# Substitutions in a minibinder against ribonuclease Z

The target is bacterial ribonuclease Z, or possibly one domain of it. Its binding site consists mostly of loops, with several arginines beside a patch of aromatic and nonpolar residues.

Target sequence: MDVIICLDDKNGMIFNHRRQSRDRAVIADILNCLNGKRLLINSFSESLFKNTEENITIEGNPLAKATEEDVCFIENFALLPYIERIDRLIVYRWNRIYPADRYLDISLDCNWKMISTTEISGYSHEKITKEIYTR

Starting binder, 73 residues: DEDEDEDEDEDTVAGLLARLIRLARRGRFGPRFLRAYRILRKYAKVDPDFRQQFLAVVDPYGPAILRALLLAQ

This is the structural model for those sequences.
Amino acid sequence: MDVIICLDDKNGMIFNHRRQSRDRAVIADILNCLNGKRLLINSFSESLFKNTEENITIEGNPLAKATEEDVCFIENFALLPYIERIDRLIVYRWNRIYPADRYLDISLDCNWKMISTTEISGYSHEKITKEIYTR
Amino acid sequence: DEDEDEDEDEDTVAGLLARLIRLARRGRFGPRFLRAYRILRKYAKVDPDFRQQFLAVVDPYGPAILRALLLAQ
């Protein structure tokens, strides 16, 4: 499966059940890159994807339910238990520091190779950095 | 009270911070400002790196914030 996450400068993901940020440019980029694949999210993330024509499936635990051909957007789950099933990691970096009580629990510098980096002009963020990692 | 920017979403930390910055720059320390301030101050108490960022935003307005807090009692 492919997994999409958003990170602050310290690899923080979320704080106290409140998302660090959101940007409609990121949502648009996610949807434009699905290429007909199914996107799995949980109910916490549902409001980000309202009013879309794309194939979105709501699961309590998207990482547990995803097939090899699925894409997951994850804000509030640990990735380490599912690391063997993750083929690509797509990272949107806010380029800011936010409070966090959940951090990315896998290391990107040992077993992962960055194969792409691009910049996105955001609405709430002037620049958002998109990175794609594979093993 | 001015209309909120679309990007001042209360369900994100970034949205609360954007509201705080905008209202402080406009000299507006009313209930909307104080609500965002109190939430973010709680976060700053438990996250040292966010605390540095939070203080950088609010320190220029210290006297005005103190005055607003006293008036809100």

All structures and effects on binding described here come from calculation rather than experiment.

## 1. E10Q + Y43I + V46R + D49M

Binder Glu10 makes a backbone hydrogen bond to target Arg18. Binder Tyr43 contacts target Phe15, Arg18 and Pro99, Val46 touches target Phe15, and Asp49 pairs with target Lys10. Predicted affinity is lower, so the starting design remains the running best. No reliable pose emerges, and no single substitution can be blamed.

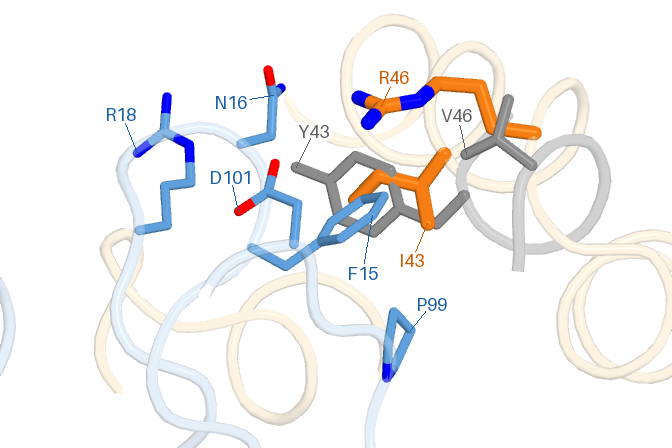
Y43I and V46R near target Phe15, Arg18 and Pro99, with old side chains gray, new ones orange and target residues blue. Throughout, dashed lines are the polar contacts of just the one model drawn; a bond that most other predictions lack is treated as absent in the text.

## 2. A14W

Ala14, in the binder's first helix, shares a backbone hydrogen bond with target Gln20 and lies against Ser21 and Tyr98. The variant is expected to be a weaker binder and is dropped. Its placement is uncertain; tryptophan may be too bulky where the backbones meet.

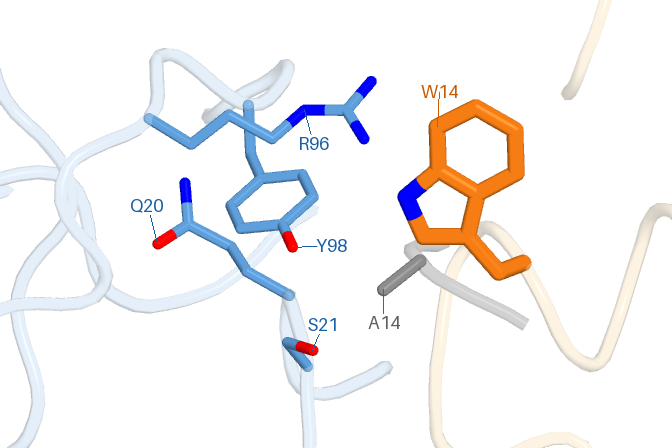
A14W beside target Gln20, Ser21 and Tyr98.

## 3. T12S

Binder Thr12, just before the first helix, rests against target Arg19, Ser21 and Arg22. Predicted affinity is higher, and the variant becomes the running best. Serine retains the contacts with Arg19 and Ser21 but adds none, so the contacts do not explain the gain.

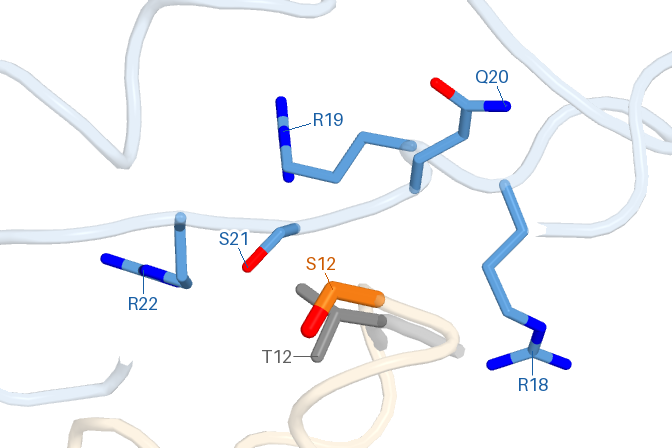
T12S beside target Arg19, Ser21 and Arg22.

## 4. V13E

Binder Val13 hydrogen-bonds backbone to backbone with target Arg19 and Gln20 and nestles against Gln20, Tyr98 and Pro99. Predicted affinity is far lower, and valine stays. No dependable pose is found, plausibly because burying a carboxylate in this largely nonpolar patch is costly.

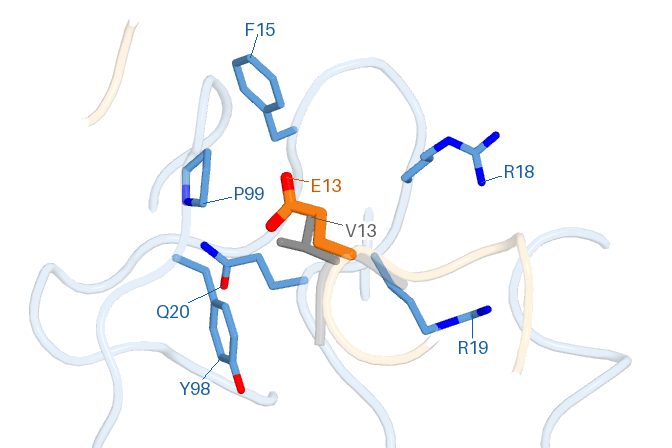
V13E among target Phe15, Gln20, Tyr98 and Pro99.

## 5. D9N

Asp9, in the binder's acidic N-terminal loop, forms a salt bridge with target Arg22. Predicted affinity is essentially unchanged, and the running best stands. Neutral asparagine still touches Arg22, while binder Tyr43 gains packing against target Arg18. This salt bridge appears dispensable.

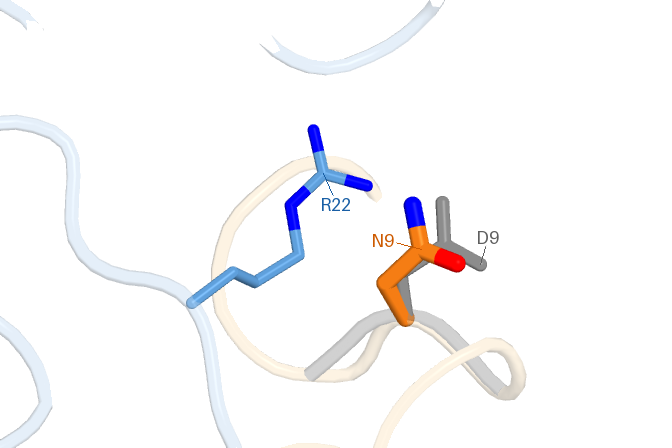
D9N beside target Arg22.

## 6. V13I + V46M

Binder Val13 contacts target Arg19, Gln20, Tyr98 and Pro99, while Val46, in the second helix, touches target Phe15. The variant is expected to be a stronger binder, and both substitutions are carried forward. Ile13 keeps the backbone hydrogen bonds and exchanges target Tyr98 for Phe15 and Arg18; Met46 stays on Phe15. Binder Tyr43 also gains packing against target Arg18. Larger nonpolar side chains probably fill the interface better, though neither substitution is isolated.

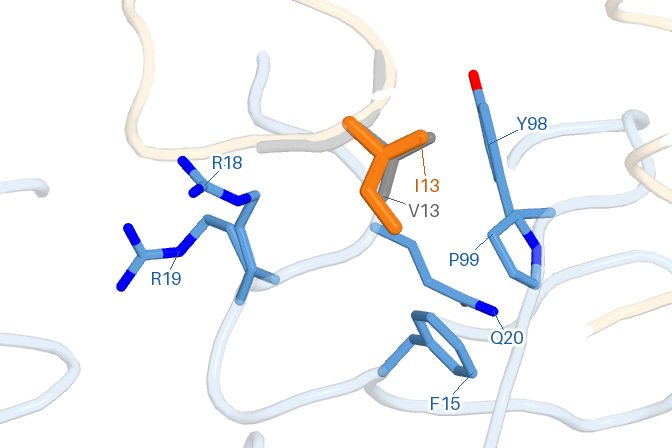
V13I among target Phe15, Arg18, Gln20 and Pro99.

## 7. L17V

Binder Leu17, in the first helix, only grazes target Tyr98. Predicted affinity is about the same, and leucine is retained. Valine makes no persistent target contact, suggesting that the original one matters little.

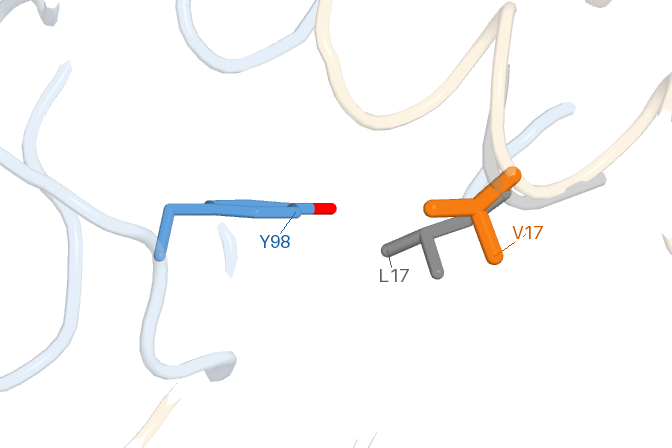
L17V near target Tyr98.

## 8. E8D + S12T + A14P + M46A

Binder Glu8 has no lasting target contact. Ser12 touches target Arg19 and Ser21, Ala14 meets target Gln20, Ser21 and Tyr98, and Met46 lies on target Phe15. The variant is expected to be a much weaker binder and is discarded. The pose changes: Thr12 hydrogen-bonds to the backbone of target Gln20, Pro14 lies against target Phe15, Arg18 and Gln20, and Asp8 and Ala46 lack steady partners. Proline has no amide hydrogen, which may explain the lost backbone bond at position 14, although the other substitutions could contribute.

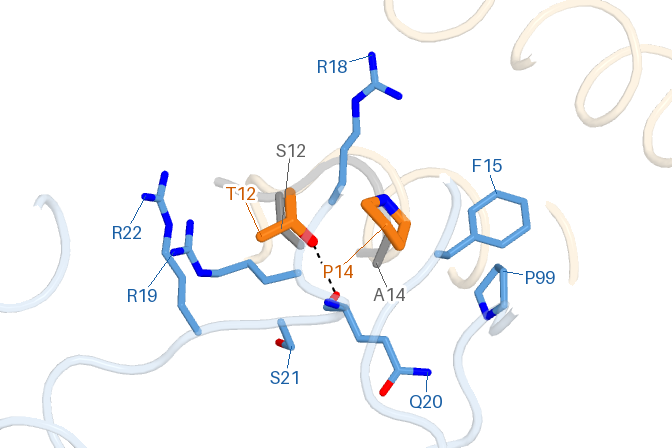
A14P and S12T near target Phe15, Arg18, Gln20 and Ser21, with the old binder overlaid on the new pose.

## 9. A14D + M46H + D47S + D59G

Binder Ala14 contacts target Gln20, Ser21 and Tyr98. Met46 touches target Phe15, loop residue Asp47 touches target Pro99, and Asp59, in the third helix, has no regular partner. Predicted affinity is lower, so the set is not adopted. Asp14 adds hydrogen bonds to target Ser21, Tyr98 and His125, and Ser47 stays on Pro99. However, His46 only brushes Phe15, and binder Asp7 loses its salt bridge to target Arg24. These losses, or glycine destabilizing the helix, may outweigh the new bonds.

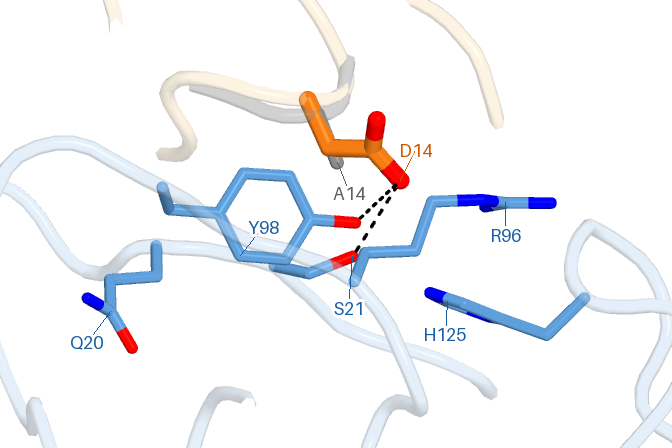
A14D among target Ser21, Arg96, Tyr98 and His125.

## 10. Y43F

Binder Tyr43, in the second helix, lies against target Phe15, Asn16 and Arg18 and hydrogen-bonds to Arg18. The variant is expected to be a weaker binder, so tyrosine stays. Phenylalanine preserves the packing but loses the hydrogen bond, and binder Ile13 loses contact with target Arg18. The hydroxyl probably helps position that arginine.

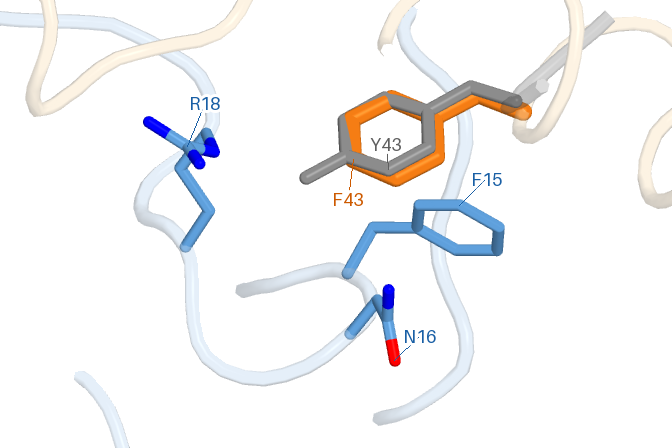
Y43F beside target Phe15, Asn16 and Arg18.

## 11. L16K

Binder Leu16, in the first helix, leans on target Arg18. Predicted affinity is far lower, and the running best is unchanged. The variant cannot be placed reliably. Lysine likely replaces nonpolar packing with repulsion between positive charges.

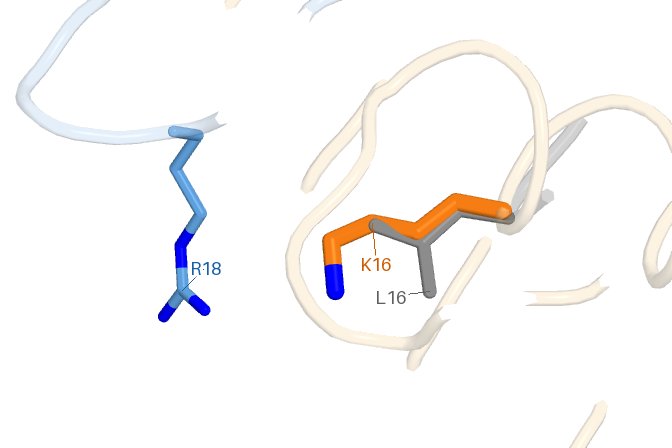
L16K beside target Arg18.

## 12. D9S + A14D + M46H + Q53R

Binder Asp9 now only grazes target Arg22. Ala14 contacts target Gln20, Ser21 and Tyr98, Met46 touches target Phe15, and Gln53, in the third helix, hydrogen-bonds to the backbone of target Ile97. Predicted affinity is higher, and all four substitutions enter the running best.

Asp14 keeps the backbone bond, hydrogen-bonds to target Ser21, Tyr98 and His125, and forms a salt bridge with Arg96. Binder Arg53 retains the Ile97 bond and rests against target Arg96 despite their like charges. Ser9 remains marginal, His46 has no stable contact, and binder Ile13 loses target Phe15. The Asp14 network plausibly helps, but A14D and M46H also occur in variant 9, so the accompanying substitutions matter.

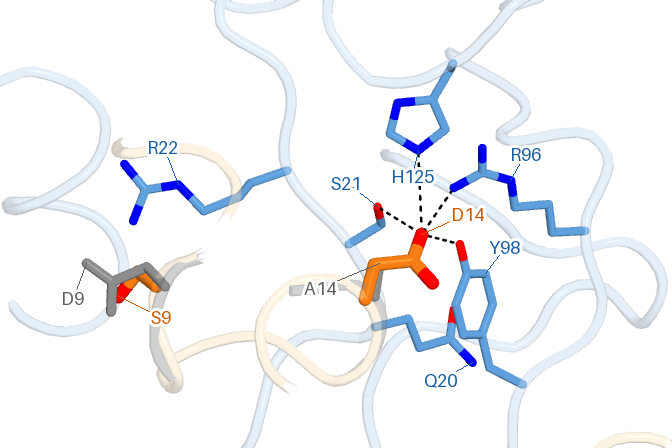
A14D and D9S with target Ser21, Arg22, Arg96, Tyr98 and His125.

## 13. D47S

Binder Asp47, between the second and third helices, touches target Pro99. The variant is expected to be a stronger binder and becomes the running best. Serine keeps that contact. Elsewhere, binder Asp11 gains a backbone hydrogen bond to target Arg19, Asp7 leaves the like-charged target Asp23, and Asp5 loses a salt bridge with target Arg24. A neutral side chain may be easier to bury against proline, though the distant shifts could also contribute.

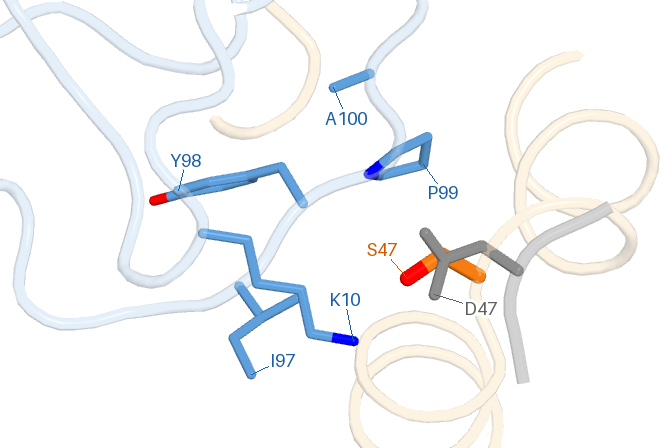
D47S near target Lys10, Pro99 and Ala100.

## 14. I39M

Binder Ile39, in the second helix, makes glancing contact with target Arg18. Predicted affinity is lower, and isoleucine stays. Methionine touches Arg18 just as lightly, leaving the decline unexplained by contacts.

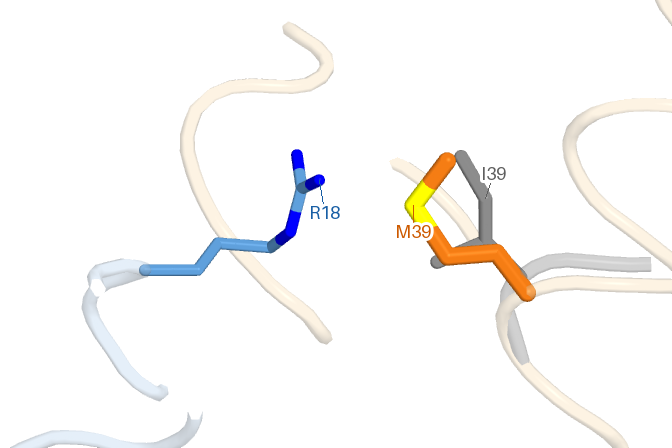
I39M near target Arg18.

## 15. I39M + F50A + D59G + L69A

Binder Ile39 brushes target Arg18, and Phe50, in the third helix, lies on target Pro99. Binder Asp59 and fourth-helix Leu69 make no sustained target contact. Predicted affinity is much lower, and none of the substitutions is kept. Met39 and Ala50 retain their partners, but binder Asp14 loses its salt bridge to target Arg96, and Tyr43 its hydrogen bond to target Asn16. Binder Asp5 regains target Arg24, while Asp7 again approaches target Asp23. Trimming two large nonpolar residues and placing glycine in a helix may loosen the fold, adding to the cost of I39M.

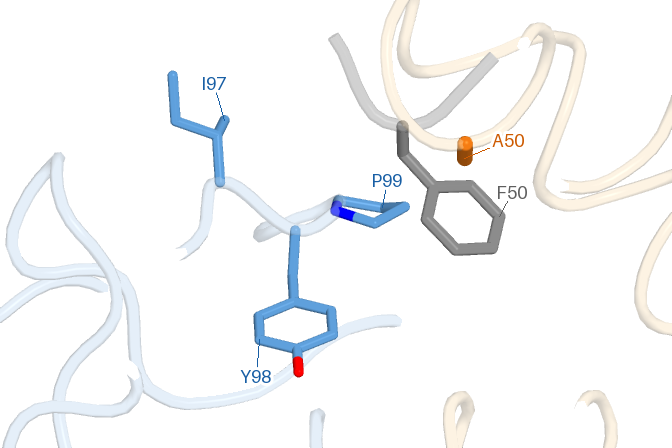
F50A beside target Ile97, Tyr98 and Pro99.

## 16. I13Q + L16Y + D49L + R53I

Binder Ile13 contacts target Arg18, Arg19, Gln20 and Pro99. Binder Leu16, Asp49 and Arg53 touch target Arg18, Ile97 and Arg96, respectively. The variant is expected to be a far weaker binder and is dropped. It yields no trustworthy pose. A polar residue at position 13 is a plausible cause, consistent with V13E, but the effects cannot be separated.

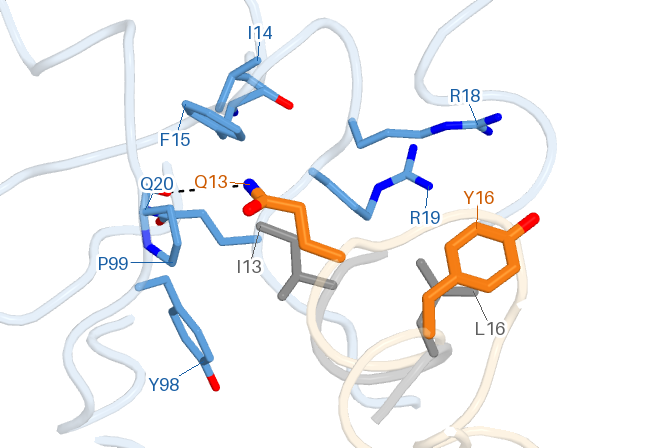
I13Q and L16Y near target Phe15, Arg18, Gln20 and Pro99.

## The best design and what the predictions favor

Variant 13 is the best overall, carrying D9S + T12S + V13I + A14D + V46H + D47S + Q53R. Its predicted affinity is far higher than the starting design's, and its interface is modelled with confidence.

Final sequence: DEDEDEDESEDSIDGLLARLIRLARRGRFGPRFLRAYRILRKYAKHSPDFRQRFLAVVDPYGPAILRALLLAQ

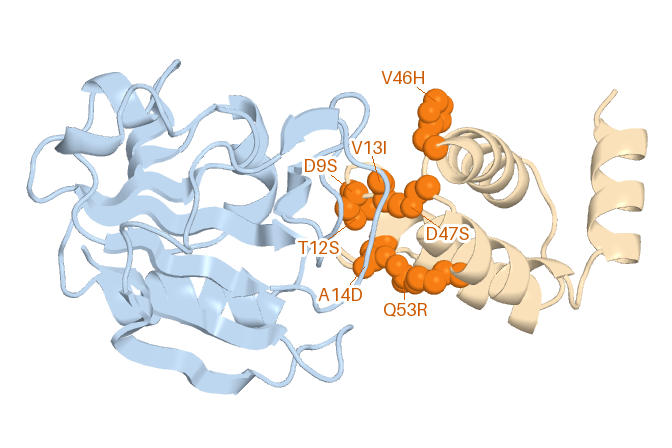
The final complex, with the target pale blue, the binder pale orange and side chains that differ from the start as orange spheres.

The predictions favor an interface centered on binder positions 13 and 14, whose backbones pair with target Arg19 and Gln20. Position 13 suits a branched nonpolar side chain, preceded by serine at 12. In a suitable combination, aspartate at 14 engages target Ser21, Arg96, Tyr98 and His125. Around this center, the preferred binder has leucine at 16 and tyrosine at 43 against target Arg18, and a small neutral residue at 47 against target Pro99. It retains Ile39, Phe50 and an acidic N-terminal loop facing target Arg19, Arg22 and Arg24.

The predictions argue against charge at binder position 13, great bulk at 14, positive charge at 16 and loss of the hydroxyl at 43. Glutamine at 13, proline at 14 and glycine at 59 also look unfavorable, although that evidence comes only from combined substitutions.